# Side-chain substitutions in a minibinder against L-fucose mutarotase

The target is L-fucose mutarotase from Pseudomonas.

Target sequence: MTAQRHCLALDLKDDPALIAEYEALHRQIWPQISQHLLDNGVLDMQIWRLGTRLFMVMDTACGFDPEAFARVAASDPHVQAWEALMWRFQQPTPWTARHQKWTPMAQIFSLHAPHTGATGEARAL

Starting binder sequence: MTKEEVKKILRELIEILKKNSSSKEYQRILNIAEGFLDALDNQPDEFTDEAAEIVLEYAKEKYKKARQ

The predicted pose of the binder on its target:
Amino acid sequence: MTAQRHCLALDLKDDPALIAEYEALHRQIWPQISQHLLDNGVLDMQIWRLGTRLFMVMDTACGFDPEAFARVAASDPHVQAWEALMWRFQQPTPWTARHQKWTPMAQIFSLHAPHTGATGEARAL
Amino acid sequence: MTKEEVKKILRELIEILKKNSSSKEYQRILNIAEGFLDALDNQPDEFTDEAAEIVLEYAKEKYKKARQ
């Protein structure tokens, strides 16, 4: 029923020419990549940049399975190639675990409480 | 085309680009090609032969356009 929202961070290498090329690649994303996302339960995705820090907001279908998503991505040659290209521009954040790229961020506030029908009073906390 | 064949061609392209390194566009393509070679050398299990072909064709197209 309700879409799930995921927020993730990643960094870019601190080189203005690389940053500009990274942004240009995303203005003309490979069609195979956008189709891969849409085919696998990603309803919307936005990537924002502040300096060398990237912030992704990804909305997924109800029941989205990150492990199944990762398995499909690992078997898709276009996704493999795109990931190799992207890693030339990207770098882990200081808090990114070894072997991780996009790093989930902890939600520290929500105006509404995501629960099974709790009262609106949760917002007063 | 195998990953090893792709790596051989990438090395050849890298050598060509290094000889013409005064061009900003050739420098960008060199960085891309070196990154692909590094990924294929250090993370070979992350790539099928088809993925290796895709990255090679990308680098070749960038080079072809830069020569115009």
């Amino acid at each position: 029923m309700t879409a799930q929202r995921h927020c993730l961070a990643l960094d870019l290498k601190d080189d203005p020419a690389l940053i500009a090329e990274y942004e240009a690649l995303h203005r003309q994303i490979w069609p195979q990549i956008s189709q891969h996302l849409l085919d696998n339960g990603v309803l919307d995705m936005q990537i924002w940049r502040l300096g060398t820090r990237l912030f992704m907001v990804m909305d997924t279908a109800c029941g989205f399975d990150p492990e199944a998503f990762a398995r499909v991505a690992a078997s898709d040659p276009h996704v493999q190639a795109w990931e190799a290209l992207m890693w030339r521009f990207q770098q882990p954040t200081p808090w990114t675990a070894r072997h991780q790229k996009w790093t989930p961020m902890a939600q520290i506030f929500s105006l509404h409480a995501p629960h099974t029908g709790a009262t609106g009073e949760a917002r007063a906390l | 085309m195998t990953k090893e064949e792709v790596k051989k061609i990438l090395r050849e392209l890298i050598e060509i680009l290094k000889k013409n390194s005064s061009s900003k566009e050739y420098q960008r393509i060199l960085n891309i090609a070196e990154g692909f070679l590094d990924a294929l050398d250090n993370q070979p299990d992350e790539f099928t032969d088809e993925a290796a072909e895709i990255v090679l064709e990308y680098a070749k197209e960038k080079y072809k356009k830069a020569r115009q």

Every structure and every effect on binding described here is a computed prediction rather than a measurement.

## 1. Mutant I32Q/Y58V

The I32Q/Y58V mutant is predicted to bind far more weakly than the starting sequence, which remains the parent. Binder Tyr58, in helix 3, lies against target Trp30 and Leu85, while Ile32, in helix 2, only grazes target Glu21, Leu85 and Arg88. The mutant cannot be placed reliably on the target. Valine probably lacks the reach of the aromatic ring, although a polar glutamine at position 32 may also contribute.

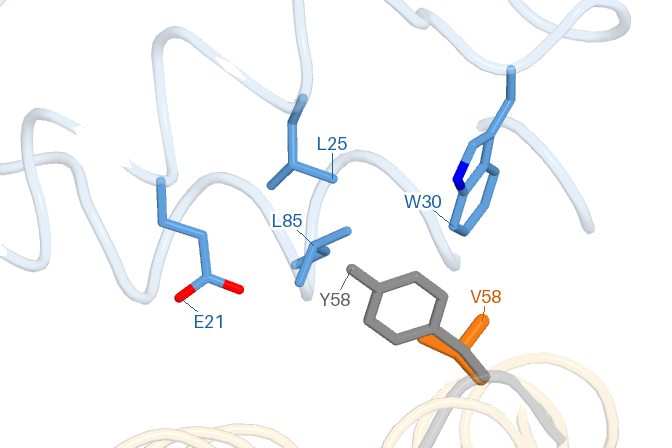
Y58V laid onto the parent's pose, with the old side chain in gray, the new one in orange and target Glu21, Leu25, Trp30 and Leu85 in blue. Dashes in these pictures mark polar contacts in a single prediction; the text goes by what most predictions agree on, which may be fewer bonds.

## 2. Mutant F36M/A51V

F36M/A51V is computed to be unfavorable. In the parent sequence, Phe36 of helix 2 covers target Ala84 and Leu85, and Ala51 of helix 3 fits against target Pro77 and Gln80. No dependable binding geometry emerges for the mutant. Branched valine may crowd a site suited to a methyl group, or flexible methionine may be a poor substitute for the flat ring.

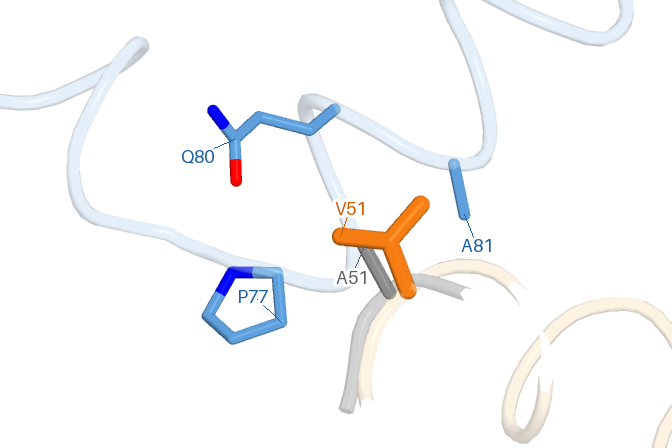
A51V beside target Pro77, Gln80 and Ala81.

## 3. Mutant F47A/A51D

Predicted affinity decreases sharply with F47A/A51D. The binder's loop residue Phe47 rests on target Gln80 and Ala84, next to the site occupied by binder Ala51. Alanine removes the ring, and aspartate would bring a charge close to the nonpolar target Pro77. Either could explain why the mutant has no well-defined position on the target.

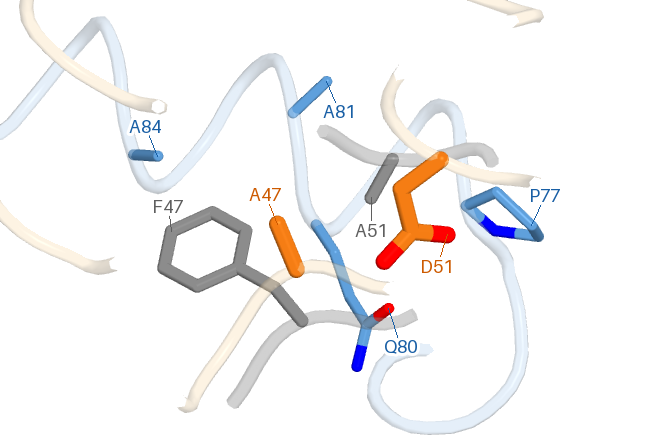
F47A and A51D with target Pro77, Gln80, Ala81 and Ala84.

## 4. Mutant R28Y/K62I

The R28Y/K62I pair is predicted to diminish binding. Binder Arg28, in helix 2, makes only glancing contact with target Glu21, and Lys62, in helix 3, has no persistent target partner. These sparse contacts explain little, and the mutant's placement is uncertain. Removing two positive charges might lessen the attraction to the acidic Glu21.

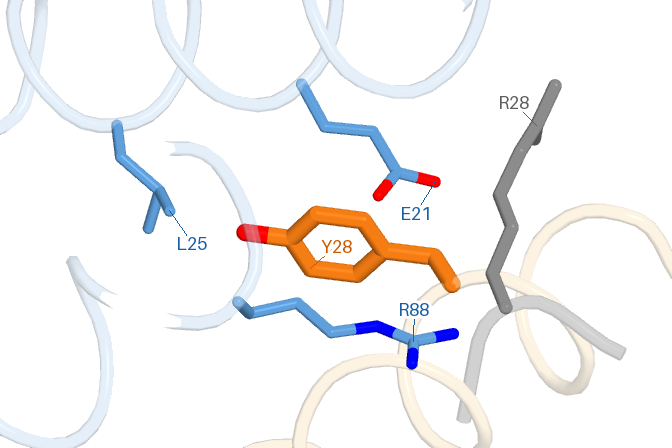
R28Y near target Glu21, Leu25 and Arg88.

## 5. Mutant T48D/V55Y

T48D/V55Y is predicted to boost binding greatly, and this mutant becomes the parent sequence. In binder helix 3, Val55 touches only target Ala81, whereas Tyr55 spreads across Ala81, Ala84 and Leu85. The small alanines plausibly leave a shallow surface that a ring can cover. In the binder's loop, Asp48 keeps the backbone hydrogen bond to target Gln80 but gives up the additional one made by threonine.

Elsewhere, binder Tyr58 gains a hydrogen bond to target Glu21 and contact with Leu25, and binder Arg28 settles against target Ala17. Binder Asn31 and Phe36 lose their packing with target Arg88 and Leu85, respectively. The contacts suggest a role for the new tyrosine, but the two substitutions are not tested separately.

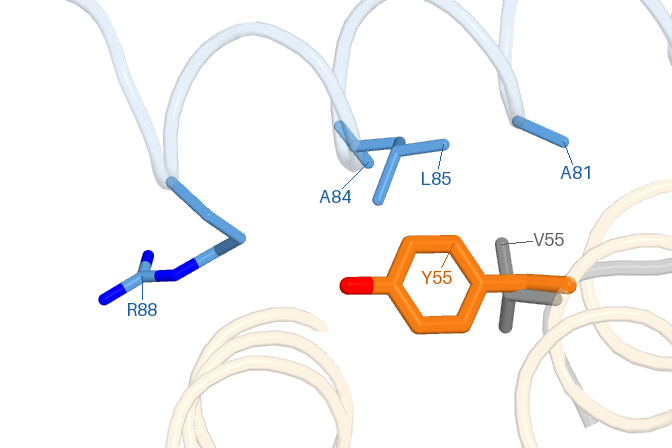
V55Y with target Ala81, Ala84, Leu85 and Arg88.

## 6. Mutant E50V/Y58H

Against the new parent sequence, E50V/Y58H is predicted to be severely damaging. Binder Glu50, in helix 3, leans on target Pro77, while Tyr58 combines its hydrogen bond to target Glu21 with packing against Leu25, Trp30 and Leu85. The shorter, more polar histidine probably cannot fill both roles. The mutant yields no reliable complex, and the share due to valine is unknown.

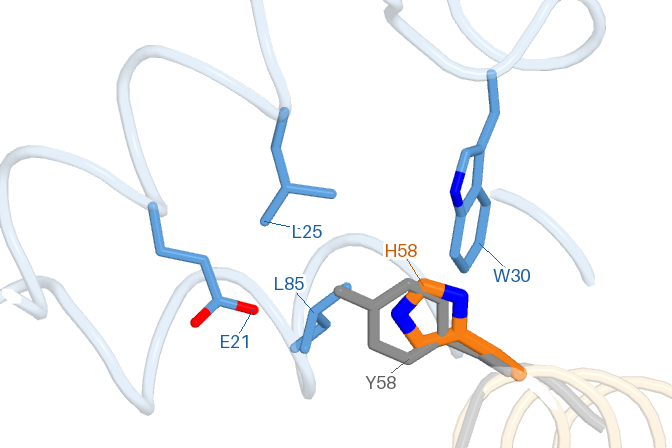
Y58H laid onto the parent's pose, with target Glu21, Leu25, Trp30 and Leu85.

## 7. Mutant I54W/Y55L

With I54W/Y55L, the binder is predicted to bind much more weakly. Its Ile54, in helix 3, nestles among target Trp30, Pro77, His78 and Ala81. The mutant adopts a different pose, in which Trp54 retains only Pro77 and Ala81, and Leu55 reaches target Ala81 and Ala84 but not Leu85. Tryptophan seems too bulky for the first site, and leucine may be too short to span the second.

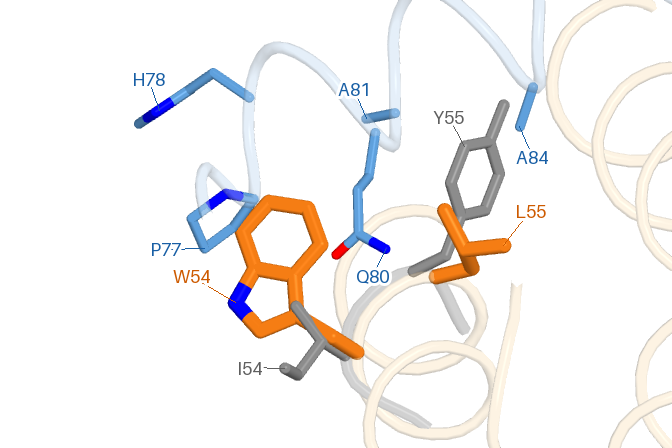
I54W and Y55L, with the parent laid onto the new pose, beside target Pro77, His78, Gln80, Ala81 and Ala84.

## 8. Mutant N31F/L56F

Predicted affinity increases with N31F/L56F, and both substitutions join the parent sequence. In binder helix 2, Asn31 only brushes target Arg88. Phe31 lies against target Lys13, Leu18 and Arg88 and makes a backbone hydrogen bond to Arg88. Lysine and arginine have long aliphatic stems that, together with leucine, can offer a ring a nonpolar surface. Binder position 56, in helix 3, has no lasting target contact before or after, although Phe56 could act through the binder's fold.

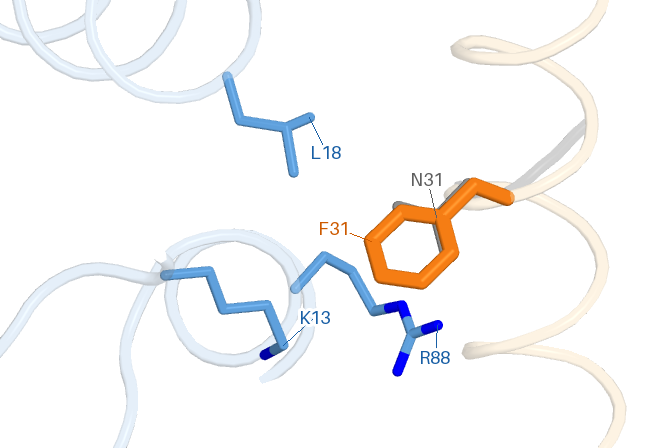
N31F among target Lys13, Leu18 and Arg88.

## 9. Mutant F47L/Y58K

F47L/Y58K is computed to be highly unfavorable. The binder loses the loop ring that covers target Gln80 and Ala84, as well as the helix 3 ring that meets target Glu21, Leu25, Trp30 and Leu85. Lysine could in principle pair with Glu21, but it offers the hydrophobic neighbors no broad face. No clear binding mode is found, and either substitution may be responsible.

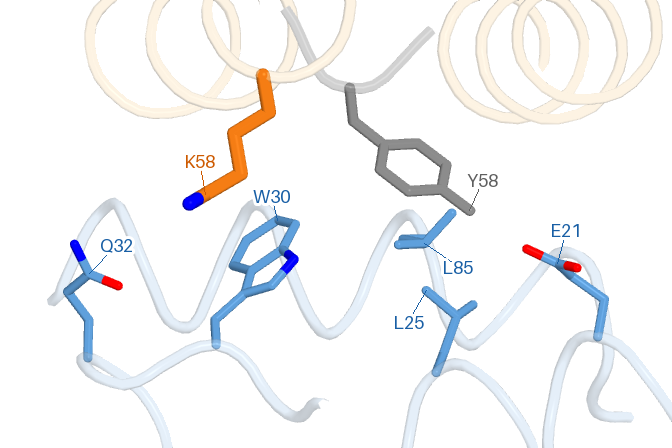
Y58K with target Glu21, Leu25, Trp30, Gln32 and Leu85.

## 10. Mutant K3R/Q27L

The K3R/Q27L substitutions are predicted to diminish binding drastically. Neither Lys3 in binder helix 1 nor Gln27 in helix 2 consistently touches the target, yet the mutant has no trustworthy bound arrangement. The contacts do not explain this result.

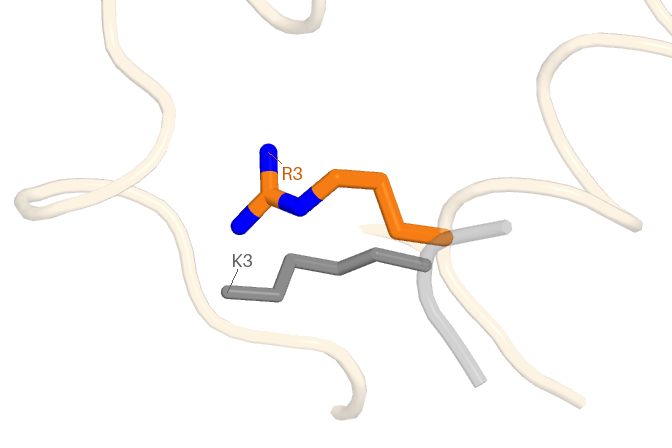
K3R, with no target residue close enough to be drawn.

## 11. Mutant S22K/S23D

S22K/S23D is predicted to be tolerated, with essentially no change, and the parent sequence is retained. Both positions lie in a binder loop and form no sustained contact with the target, whether as serines or as charged residues. The new charges presumably face solvent.

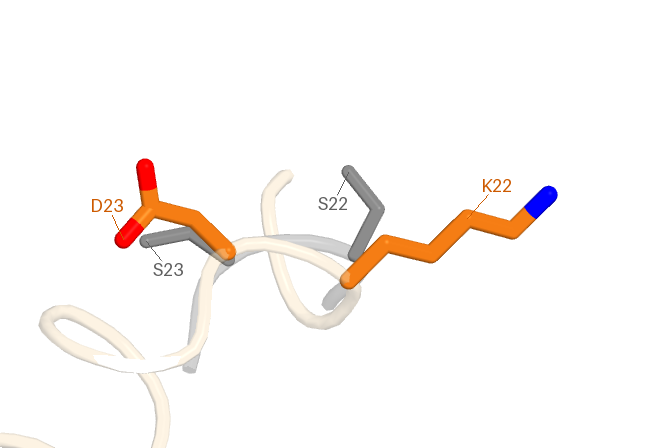
S22K and S23D, with no target residue near enough to show.

## 12. Mutant I9V/Q27L

Predicted affinity is about the same for I9V/Q27L, and neither substitution is carried forward. Binder positions 9, in helix 1, and 27, in helix 2, have no regular target partner in either design. Since Q27L is tolerated here, the loss in mutant 10 probably involves K3R, alone or in combination with it.

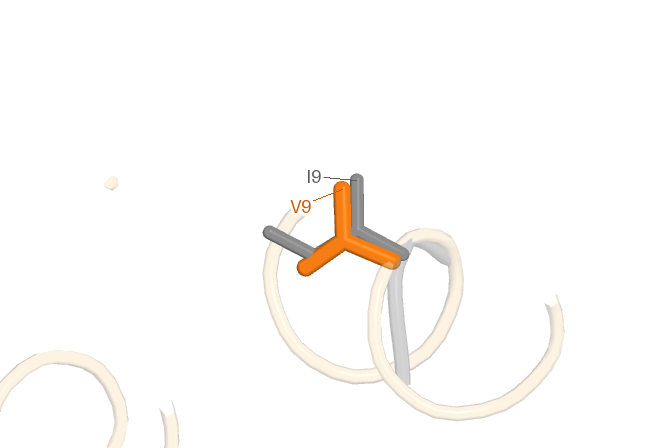
I9V, with no target residue within drawing range.

## 13. Mutant R28K/A51R

R28K/A51R is predicted to be very damaging. In the parent sequence, Arg28 now lies along target Ala17 and Leu18, and Ala51 remains tucked against target Pro77 and Gln80. The mutant cannot be positioned with confidence. Arginine, like valine and aspartate before it, may be too large for position 51, although each of these is tested alongside a second substitution.

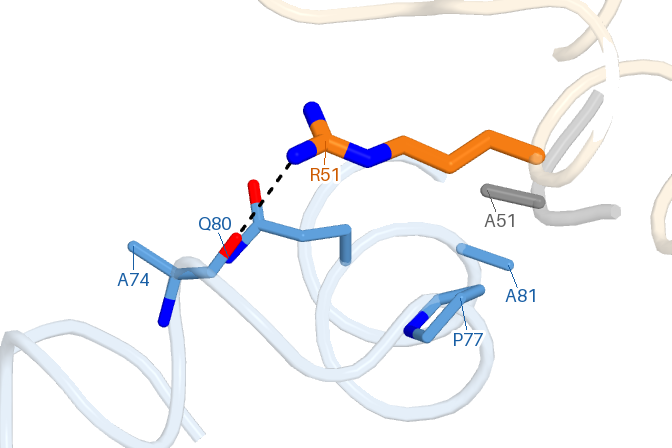
A51R near target Ala74, Pro77, Gln80 and Ala81.

## 14. Mutant D48Y/I54V

For D48Y/I54V, predicted affinity decreases steeply. Valine is one carbon smaller than binder Ile54 and may underfill the site formed by target Trp30, Pro77, His78 and Ala81. Binder Asp48 makes a backbone hydrogen bond to target Gln80, which tyrosine could disturb by reshaping the loop. Both explanations are tentative, since the mutant's orientation is unresolved.

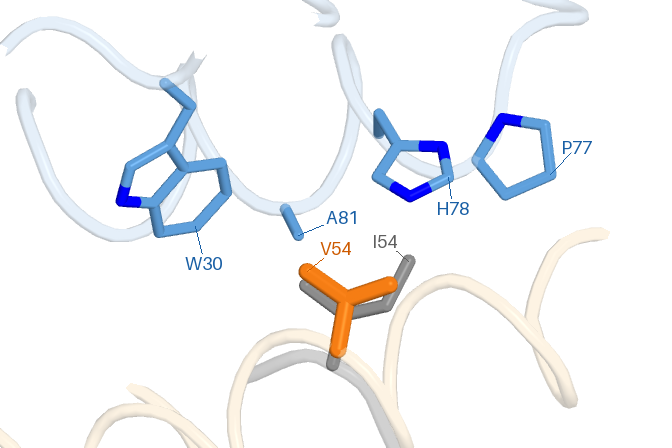
I54V with target Trp30, Pro77, His78 and Ala81.

## 15. Mutant R28M/F31Y

The R28M/F31Y mutant is predicted to bind far more weakly. Binder Met28 loses the contacts that arginine makes with target Ala17 and Leu18. Tyr31 touches and hydrogen-bonds to target Arg88 but leaves Lys13 and Leu18, perhaps because its hydroxyl favors a more polar setting.

The pose also shifts. Binder Ala39 and Asn42 meet target Ala84 and Trp87, respectively, while binder Phe36 parts from target Ala84 and binder Tyr55 from target Ala81. The new contacts apparently do not make up for those lost.

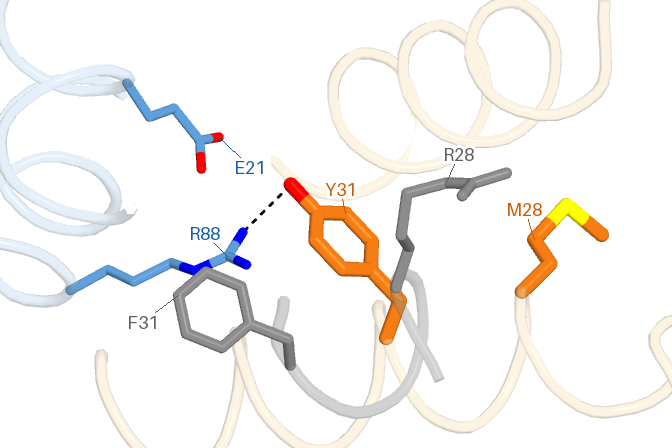
R28M and F31Y, with the parent laid onto the new pose, beside target Glu21 and Arg88.

## 16. Mutant F47Y/E50Y

F47Y/E50Y is computed to be strongly unfavorable. The first substitution adds a hydroxyl to the binder ring resting on target Gln80 and Ala84, and the second puts a bulky ring where glutamate meets target Pro77. Crowding or burial of a polar group could be responsible, but the modelled complex is too uncertain to distinguish them.

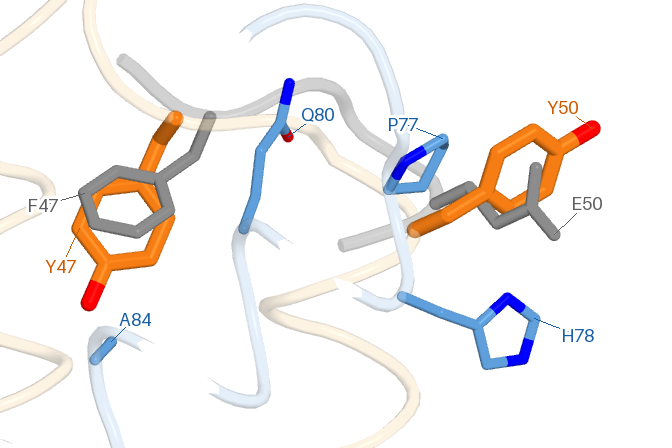
F47Y and E50Y laid onto the parent's pose, with target Pro77, His78, Gln80 and Ala84.

## What the target wants from a binder

The best design is mutant 8, which carries N31F/T48D/V55Y/L56F. It is predicted to bind far more tightly than the starting sequence, through a confidently modelled interface.

Final binder sequence: MTKEEVKKILRELIEILKKNSSSKEYQRILFIAEGFLDALDNQPDEFDDEAAEIYFEYAKEKYKKARQ

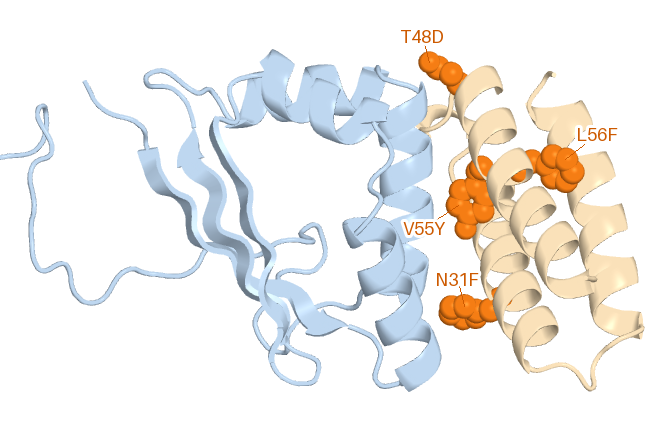
The whole final complex, with the target in pale blue, the binder in pale orange and the side chains that differ from the start as orange spheres.

The predictions favor a largely nonpolar binder face whose side chains match the target's helices closely in size. Helix 3 carries much of the interface, with a small Ala51 against target Pro77 and Gln80, a branched Ile54 among target Trp30, Pro77, His78 and Ala81, and a broad Tyr55 over target Ala81, Ala84 and Leu85. Binder Tyr58 supplies a ring for target Leu25, Trp30 and Leu85 and a hydrogen bond to Glu21, which also forms a salt bridge with binder Lys62.

Around this center, the favored design places Phe31 against target Lys13, Leu18 and Arg88, the long Arg28 along target Ala17 and Leu18, and the rings of Phe36 and Phe47 on target Ala84. Binder Asp48 keeps a backbone hydrogen bond to target Gln80, and binder Glu50 flanks target Pro77.

The predictions argue against enlarging binder position 51, resizing 54, replacing the interface aromatics or adding hydroxyls to Phe31 and Phe47. Because every mutant carries two substitutions, these preferences for individual positions remain inferences.